# Designing a binder for a Sel1 repeat protein: which side chains suit which patch?

Target, a Sel1 repeat family protein from Cyanophyceae: MSEARFPGYLEYQQQDFEAAWPKVIRAAEAGNAEAQCMVGTLYQLGLGAKIDSDKAIEWYERSSAQGYSVATNNLAGMLAIRGEHERSRQLYRLSRQQGFEHSPTISG
Binder, the 70-residue starting design: ESSEEFEERVEKFEELAEELGFDEEFVEEVIKFLEKNGGDFDSEHILALVQKSDPKLQSLFWLFLNVLAQ

Every structure and every outcome here is computed, not measured, so whether any of these designs really binds is unknown.

The target's site is mostly helical, with a loop from Phe100 to Ile106 at one edge. Helix 1 of the binder lies against the target's Ala80 and His85, and the binder's Phe22 reaches the target's Tyr92, Pro104 and Ile106. Helix 3 of the binder meets the target's Phe17, Thr41, Leu45 and Leu47. Helix 4 of the binder runs past the target's Asn73, Asn74, Gly77 and Ile81. Each candidate below is compared with the best design so far, called the baseline.

## 1. Glu19Gln, Phe22Ile and Phe26Val

What happens when helix 1 of the binder loses a charge at Glu19Gln, while Phe22Ile in the next loop and Phe26Val in helix 2 remove two aromatic rings?

Prediction: together, the changes are predicted to be strongly deleterious, and the baseline stays. In the baseline, Glu19 hydrogen-bonds to the target's His85, and its backbone bonds to the target's Arg89. Phe22 rests on the target's Tyr92, Pro104 and Ile106, while Phe26 only grazes Pro104. The candidate's pose is too uncertain to show what replaces these contacts. One likely factor is the loss of aromatic surface beside the target's Tyr92, but the three changes are not separated.

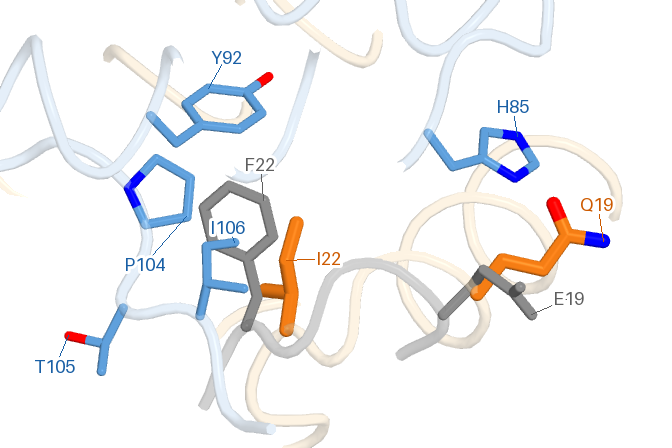
Glu19Gln and Phe22Ile near the target's His85, Tyr92, Pro104, Thr105 and Ile106, with the old side chains gray, the new ones orange and the target's residues blue. Only one of the repeated predictions is pictured each time, with dashes for its possible hydrogen bonds; only those that persist from model to model count as bonds in the text.

## 2. Trp62Asp and Asn66Ala

Can helix 4 of the binder manage with a short acid at Trp62Asp and a bare methyl group at Asn66Ala?

Prediction: predicted binding is greatly reduced, so the baseline is kept. Trp62 covers the target's Thr41 and Asn74 and hydrogen-bonds to Asn74. Asn66 bonds to the target's Gln44 and sits against Gly77, Met78 and Ile81. No reliable new contacts can be read for either position. Aspartate is much smaller than tryptophan, which probably leaves surface uncovered, though the share due to Asn66Ala is unknown.

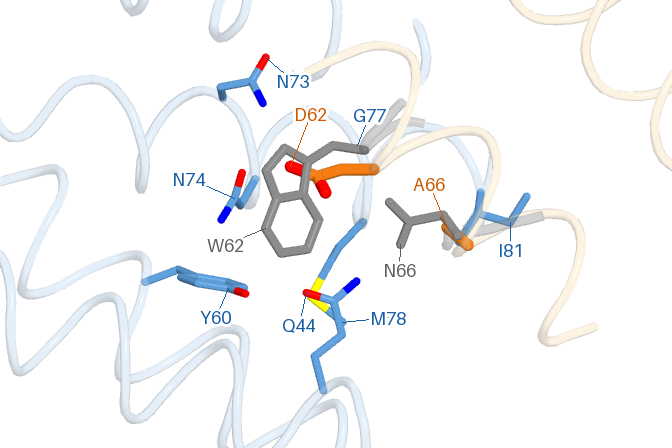
Trp62Asp and Asn66Ala, laid onto the earlier design's pose, near the target's Gln44, Tyr60, Asn73, Asn74, Gly77, Met78 and Ile81.

## 3. Leu20Glu, Val67Met and Gln70Trp

What if helix 1 of the binder gains a charge at Leu20Glu, while Val67Met in helix 4 and Gln70Trp at the chain's end add bulk?

Prediction: the combination is predicted to be very harmful, and it is not carried forward. Leu20 sits on the target's Ala80 and His85. Val67 makes only slight contact with the target's Ile81, which Gln70 also covers. The model does not settle on a trustworthy position for the new side chains. A charged group facing the target's nonpolar Ala80 is a plausible cause, but the other two changes may contribute.

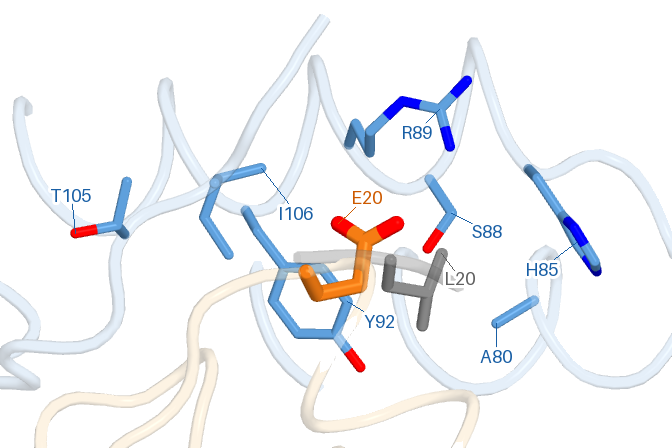
Leu20Glu, laid onto the earlier design's pose, near the target's Ala80, His85, Ser88, Arg89, Tyr92, Thr105 and Ile106.

## 4. Pro55Lys, Trp62Glu and Gln70Ser

Does a longer acid do the job at Trp62Glu, with Pro55Lys at the start of helix 4 and Gln70Ser at the chain's end?

Prediction: predicted binding is reduced, and the baseline holds. Here the new contacts are visible. Glu62 still touches the target's Asn74 but loses both the hydrogen bond to it and the contact with Thr41. Ser70 hardly reaches the target's Ile81, Lys55 finds no lasting partner, and the binder's Leu16 lets go of the target's Ala80. The smaller side chains at 62 and 70 probably cover less of the target, though no single change can be blamed.

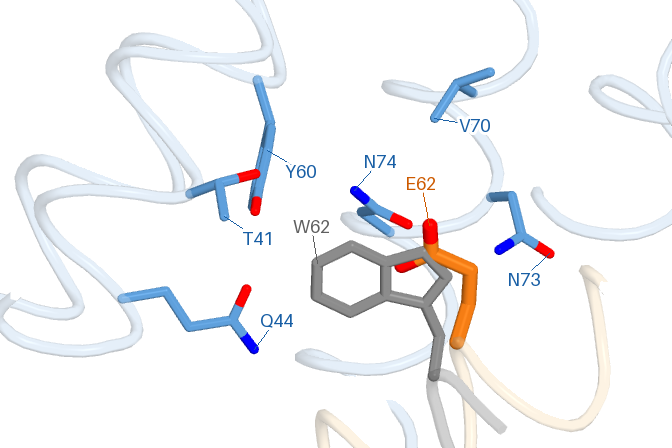
Trp62Glu near the target's Thr41, Gln44, Tyr60, Val70, Asn73 and Asn74.

## 5. Glu44Pro, Pro55Glu and Val67Ser

How does helix 3 of the binder take a proline at Glu44Pro, when helix 4 also receives Pro55Glu and Val67Ser?

Prediction: the set is predicted to be strongly deleterious, and the baseline is unchanged. Glu44 lies against the target's Phe17 and Leu47. Pro55 lightly touches the target's Phe100, Glu101 and His102, and Val67 lightly touches Ile81. What the new residues contact cannot be said with confidence. Proline tends to disrupt helices, so Glu44Pro may disturb helix 3 itself, but this candidate does not isolate it.

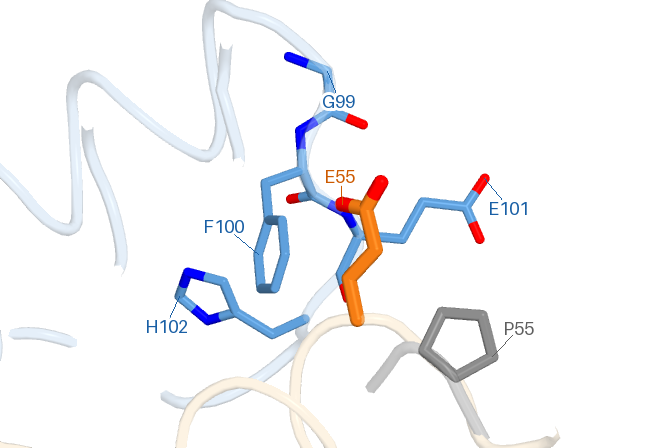
Pro55Glu, laid onto the earlier design's pose, near the target's Gly99, Phe100, Glu101 and His102.

## 6. Gly21Thr and Lys56Asn

Do two residues at the rim matter, when Gly21Thr alters the loop after helix 1 and Lys56Asn shortens a side chain in helix 4?

Prediction: the pair is predicted to be harmful, so neither change is kept. Gly21 has only light contact with the target's Thr105, Ile106 and Ser107, and Lys56 only light contact with His102. The candidate's interface is not predicted reliably. These contacts are too few to explain the result. Glycine is unusually flexible, so the loop may tolerate threonine poorly, but that remains a guess.

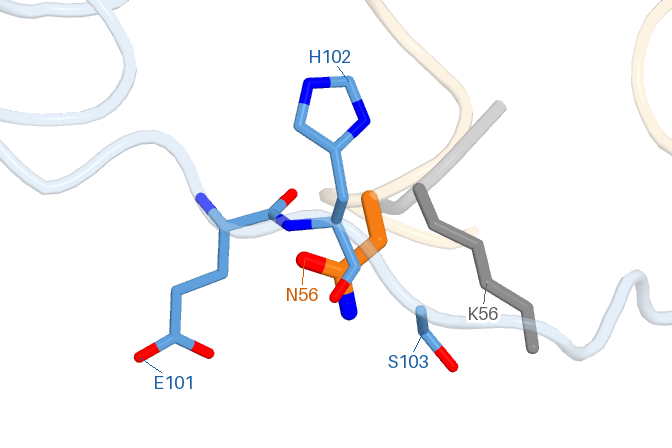
Lys56Asn near the target's Glu101, His102 and Ser103.

## 7. Gln51Phe and Leu63Phe

Would more aromatic surface help, with Gln51Phe in helix 3 of the binder and Leu63Phe in helix 4?

Prediction: predicted binding is strongly reduced, and the baseline remains. Gln51 only brushes the target's Tyr12 and Gln13, while Leu63 lightly touches Gly77, Ala80 and Tyr92. With no dependable pose, the fate of these contacts is unknown. A ring is bulkier than leucine and may not fit at 63, though Gln51Phe could equally be at fault.

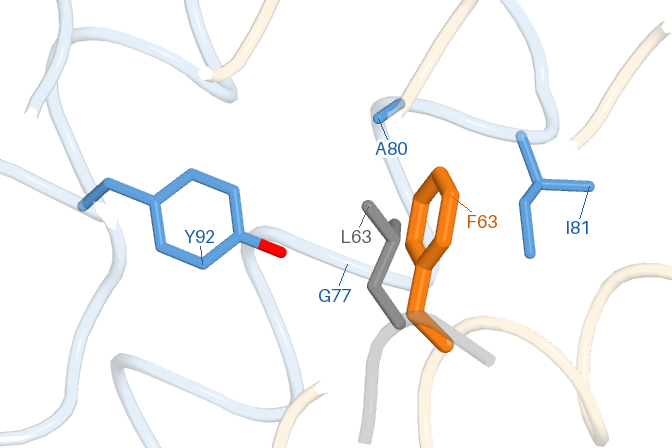
Leu63Phe near the target's Gly77, Ala80, Ile81 and Tyr92.

## 8. Pro55Arg and Leu63Trp

What about a still larger ring at Leu63Trp, paired with a positive charge at Pro55Arg, both in helix 4 of the binder?

Prediction: the two changes are predicted to be very harmful, and the baseline stands. Leu63 begins with light contacts to the target's Gly77, Ala80 and Tyr92, and Pro55 with light contacts to Phe100, Glu101 and His102. The new contacts are again unclear. Tryptophan's size is a reasonable suspect, since leucine already sits close to the target there, but Pro55Arg is not cleared.

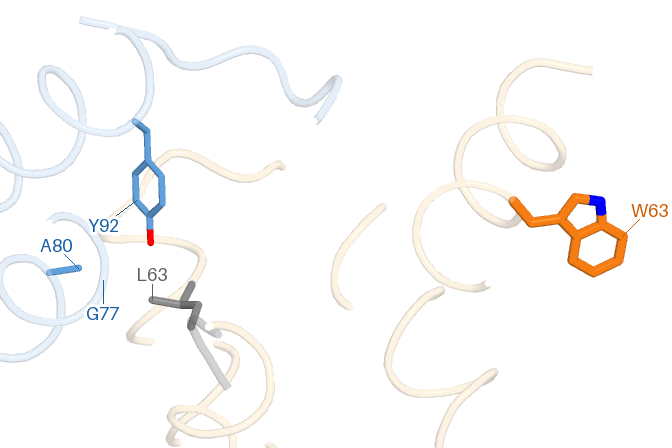
Leu63Trp, laid onto the earlier design's pose, near the target's Gly77, Ala80 and Tyr92.

## 9. Glu44Lys and Trp62Arg

What if two positions turn positive, Glu44Lys in helix 3 of the binder and Trp62Arg in helix 4?

Prediction: predicted binding is improved, and this candidate becomes the new baseline. Lys44 keeps the contacts with the target's Phe17 and Leu47 and adds Gln15, which its backbone also hydrogen-bonds. Arg62 still covers the target's Asn74 and now hydrogen-bonds to Thr41, Gln44 and Tyr60. The binder's Asn66 also gains a bond to the backbone of the target's Gly77. Arginine is long and can form several hydrogen bonds, which probably suits this polar patch, although the gain belongs to the pair.

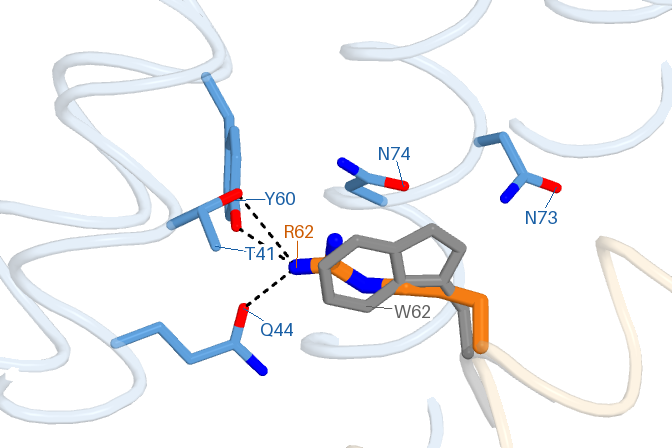
Trp62Arg near the target's Thr41, Gln44, Tyr60, Asn73 and Asn74.

## 10. Leu16Phe and Leu20Gln

Can helix 1 of the binder accept a ring at Leu16Phe and a polar side chain at Leu20Gln?

Prediction: the pair is predicted to be strongly deleterious, and the baseline is retained. Leu16 lies on the target's Ala80, Ile81 and His85, and Leu20 on Ala80 and His85. The replacements have no well-defined placement. Swapping a nonpolar side chain for a polar one beside the target's Ala80 probably costs something, but the larger ring at 16 may matter as much.

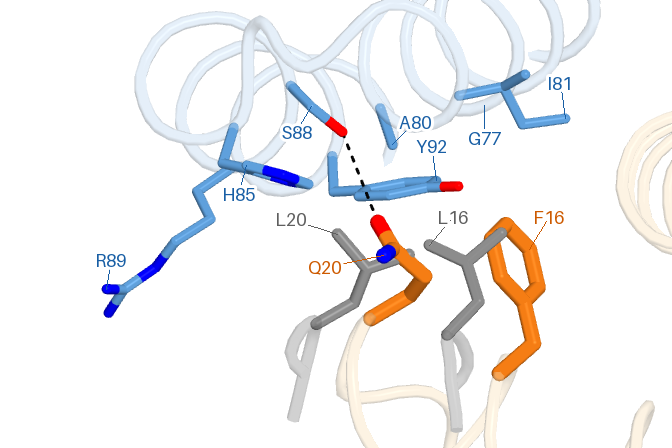
Leu20Gln and Leu16Phe near the target's Gly77, Ala80, Ile81, His85, Ser88, Arg89 and Tyr92.

## 11. Leu16Ile and Gln51Met

Is a gentler swap safe, with Leu16Ile in helix 1 of the binder and Gln51Met in helix 3?

Prediction: the changes are predicted to be harmful, and the baseline stays in place. Ile16 keeps the target's Ala80 and Ile81 but loses His85. Met51 makes firmer contact with the target's Tyr12 and Gln13. Elsewhere, the binder's Arg62 gives up its hydrogen bonds to the target's Thr41, Gln44 and Tyr60, while Gln58 gains Phe100 and Asn66 gains Met78. Losing the bonds of Arg62 is the likeliest cost, though which change brings it about is unclear.

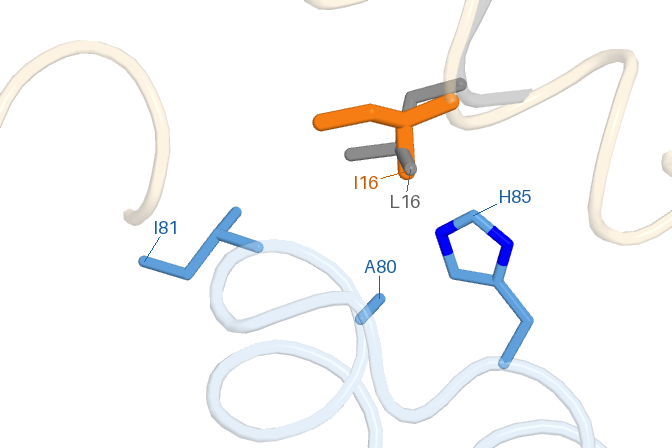
Leu16Ile near the target's Ala80, Ile81 and His85.

## 12. Leu20Val and Pro55Lys

Helix 1 of the binder gets a smaller nonpolar side chain at Leu20Val, and helix 4 gets a positive one at Pro55Lys. Does the pair pay?

Prediction: the pair is predicted to be beneficial, and the baseline moves to this candidate. Val20 leaves the target's Ala80 and His85 for Arg89 and Tyr92, while Lys55 keeps the contact that Pro55 had with His102. The binder's Leu16 loses His85, and Asn66 exchanges the backbone of the target's Gly77 for that of Met78. Valine stays nonpolar, which probably suits the target's Tyr92, but contacts are traded as much as gained and neither change is tested alone.

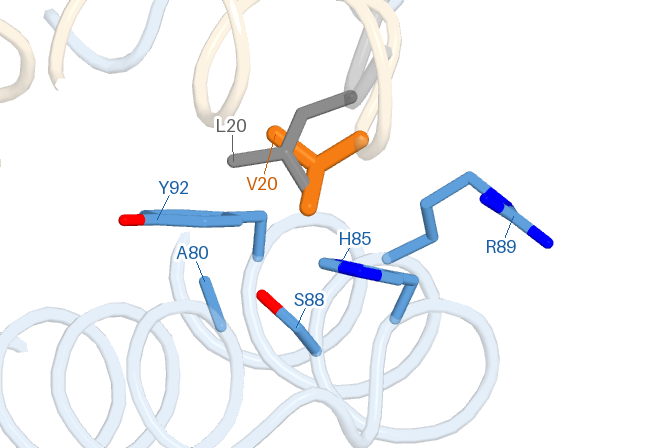
Leu20Val near the target's Ala80, His85, Ser88, Arg89 and Tyr92.

## 13. Leu63Tyr and Ala69Ser

Could hydroxyl groups help helix 4 of the binder, through Leu63Tyr and Ala69Ser?

Prediction: predicted binding is greatly reduced, and the changes are dropped. Yet several contacts look stronger. Tyr63 settles on the target's Gly77 and Ile81, Ser69 hydrogen-bonds to Gln44, and the binder's Val20 and Phe26 add Pro104 and His102. Against that, Leu16 loses the target's Ala80 and Ile81, and Glu19 loses its packing on His85. The bulk of tyrosine may push helix 1 off its contacts, but the contact list alone does not explain so large a drop.

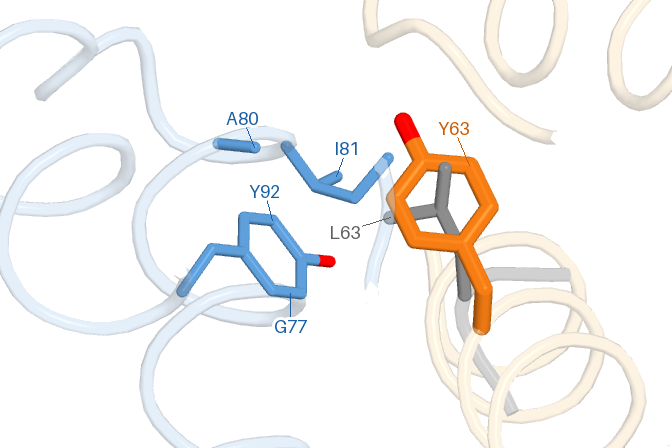
Leu63Tyr near the target's Gly77, Ala80, Ile81 and Tyr92.

## 14. Phe22Tyr and Phe26Ala

Does the binder's loop after helix 1 tolerate a hydroxyl at Phe22Tyr, while helix 2 loses its ring at Phe26Ala?

Prediction: the two together are predicted to be deleterious, and the baseline is kept. Phe22 sits firmly on the target's Tyr92, Pro104 and Ile106, but Tyr22 makes only faint contact with Asn73, His102 and Pro104. Ala26 loses the target's Pro104 altogether. The binder's Ser59 also loses its hydrogen bond to the target's Asn73. Alanine is probably too small to reach the target, and the weaker hold at 22 fits the same picture.

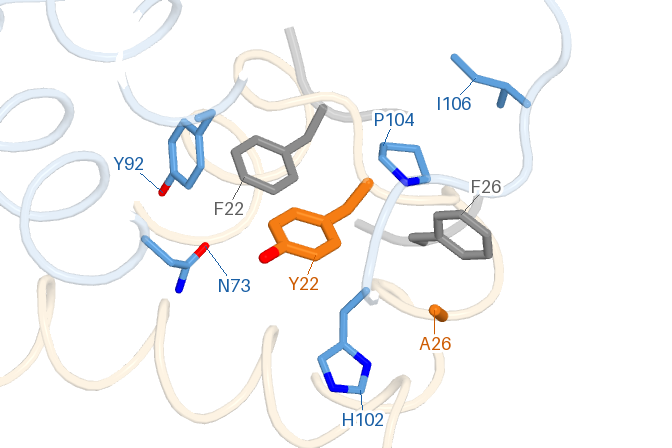
Phe22Tyr and Phe26Ala near the target's Asn73, Tyr92, His102, Pro104 and Ile106.

## 15. Leu16Phe and Val20Ala

With valine now at 20, can helix 1 of the binder take Leu16Phe alongside Val20Ala?

Prediction: the combination is predicted to be very harmful, and the baseline does not move. Leu16 covers the target's Ala80 and Ile81, and Val20 covers Arg89 and Tyr92. The candidate gives no firm view of its replacements. Alanine offers less nonpolar surface than valine, which may be part of the cost, with Leu16Phe an equal suspect.

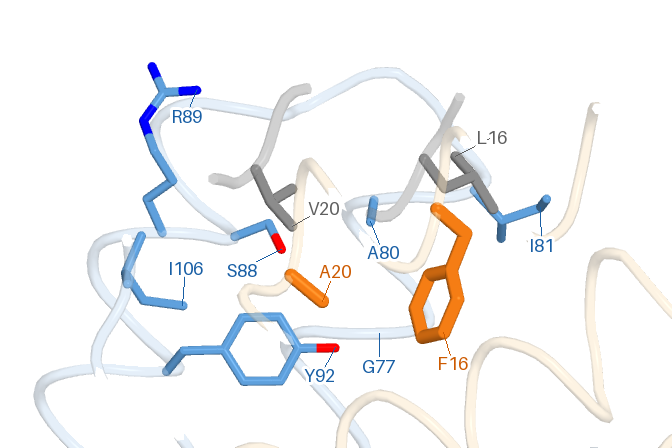
Val20Ala and Leu16Phe, laid onto the earlier design's pose, near the target's Gly77, Ala80, Ile81, Ser88, Arg89, Tyr92 and Ile106.

## 16. Ala48Gly and Leu63Arg

Arginine is now at 62, so what does a second one do next door at Leu63Arg, with Ala48Gly in helix 3 of the binder?

Prediction: predicted binding is strongly reduced, and the baseline survives. Ala48 just touches the target's Gln15, and Leu63 lightly meets Gly77, Ala80 and Tyr92. Where the new arginine goes cannot be told. A charge near the target's Ala80 is probably unwelcome, but glycine can also loosen a helix, so the blame is shared.

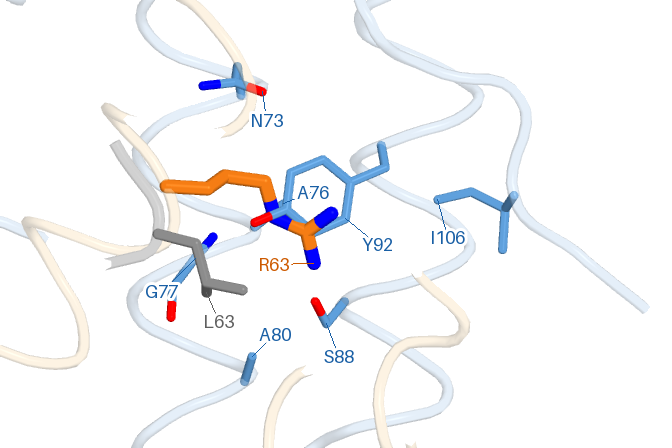
Leu63Arg, laid onto the earlier design's pose, near the target's Asn73, Ala76, Gly77, Ala80, Ser88, Tyr92 and Ile106.

## 17. Phe22Ala, Arg62Lys and Asn66Leu

Are the binder's Phe22, Arg62 and Asn66 replaceable, by Phe22Ala in the loop and by Arg62Lys and Asn66Leu in helix 4?

Prediction: the three changes are predicted to be strongly deleterious, and none is adopted. Phe22 holds the target's Tyr92, Pro104 and Ile106. Arg62 hydrogen-bonds to the target's Thr41, Gln44, Tyr60 and Asn74. Asn66 bonds to Gln44 and to the backbone of Met78. The new arrangement is unresolved. Lysine can form fewer hydrogen bonds than arginine, which may be one cost among three.

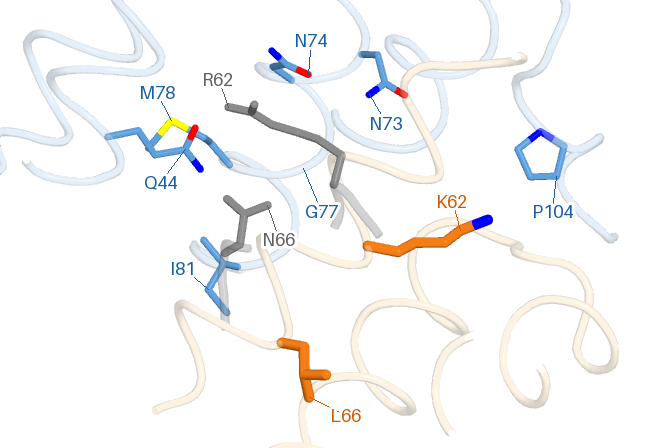
Asn66Leu and Arg62Lys, laid onto the earlier design's pose, near the target's Gln44, Asn73, Asn74, Gly77, Met78, Ile81 and Pro104.

## 18. Val10Ile, Ala48Lys and Asn66Ala

What if Asn66Ala returns in helix 4 of the binder, now with Val10Ile in helix 1 and Ala48Lys in helix 3?

Prediction: the set is predicted to be helpful, and it becomes the baseline. Ala66 gives up the hydrogen bonds to the target's Gln44 and Met78 and the contact with Gly77, keeping only Ile81. Lys48 now lies along the target's Gln15, joined there by the binder's Lys44, and Val67 gains Ile81. Residue 10 has no steady contact with the target before or after. The longer side chain of lysine probably helps it reach Gln15, but the contacts do not show which change matters most.

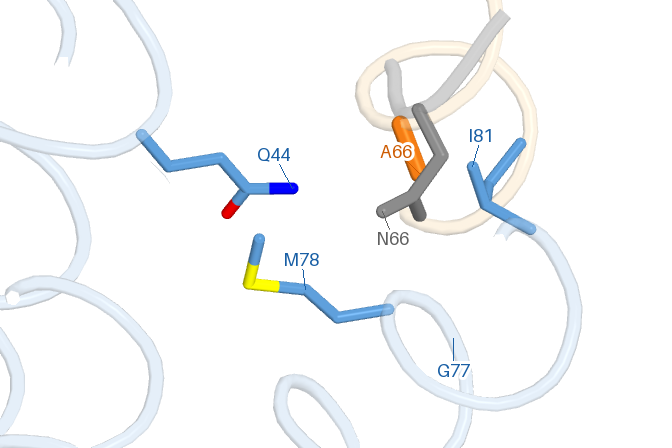
Asn66Ala near the target's Gln44, Gly77, Met78 and Ile81.

## The best design

The candidate from trial 18 is the overall best, and its predicted binding is strongly improved over the starting design. It carries Val10Ile, Leu20Val, Glu44Lys, Ala48Lys, Pro55Lys, Trp62Arg and Asn66Ala.

Final binder: ESSEEFEERIEKFEELAEEVGFDEEFVEEVIKFLEKNGGDFDSKHILKLVQKSDKKLQSLFRLFLAVLAQ

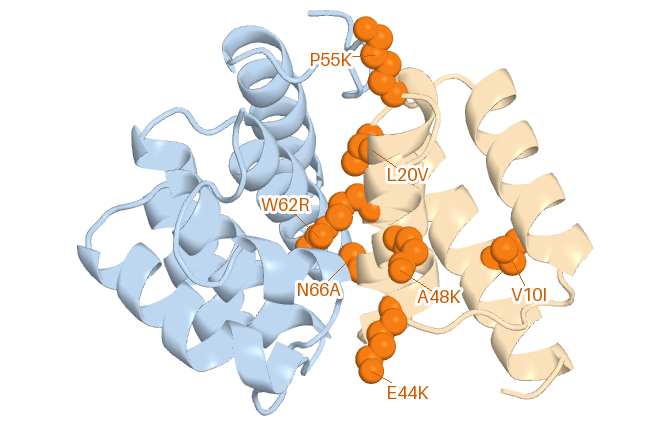
The whole final complex, with the target pale blue, the binder pale orange and the side chains that differ from the start shown as orange spheres.

## What this target wants from a binder

The predictions favor a nonpolar helix 1 facing the target's Ala80, Ile81, Arg89 and Tyr92. Leucine at 16 outlasts isoleucine and phenylalanine. At 20, valine is in the best design, while glutamate, glutamine and alanine appear only in losing sets. Glu19 is worth keeping, since in the final model it forms a salt bridge with the target's Arg89.

Phenylalanine is favored at 22, against the target's Tyr92 and Pro104. Isoleucine, tyrosine and alanine all fall short there, though always with other changes alongside.

On helix 4, position 62 wants arginine, which hydrogen-bonds to the target's Thr41, Gln44, Tyr60 and Asn74. Both acids appear in losing sets, and so does lysine. Position 63 is best left as leucine, because phenylalanine, tryptophan, tyrosine and arginine each coincide with a large predicted loss. Position 66 is less strict: alanine appears in one losing set and in the best design.

Lysine is favored at 44 and 48, near the target's Gln15, while proline at 44 and glycine at 48 are best avoided. Lysine at 55 is acceptable beside the target's His102, although it also occurs in one losing set.

Since every candidate combines changes, these are leanings rather than proofs. Testing the changes one at a time would sharpen them.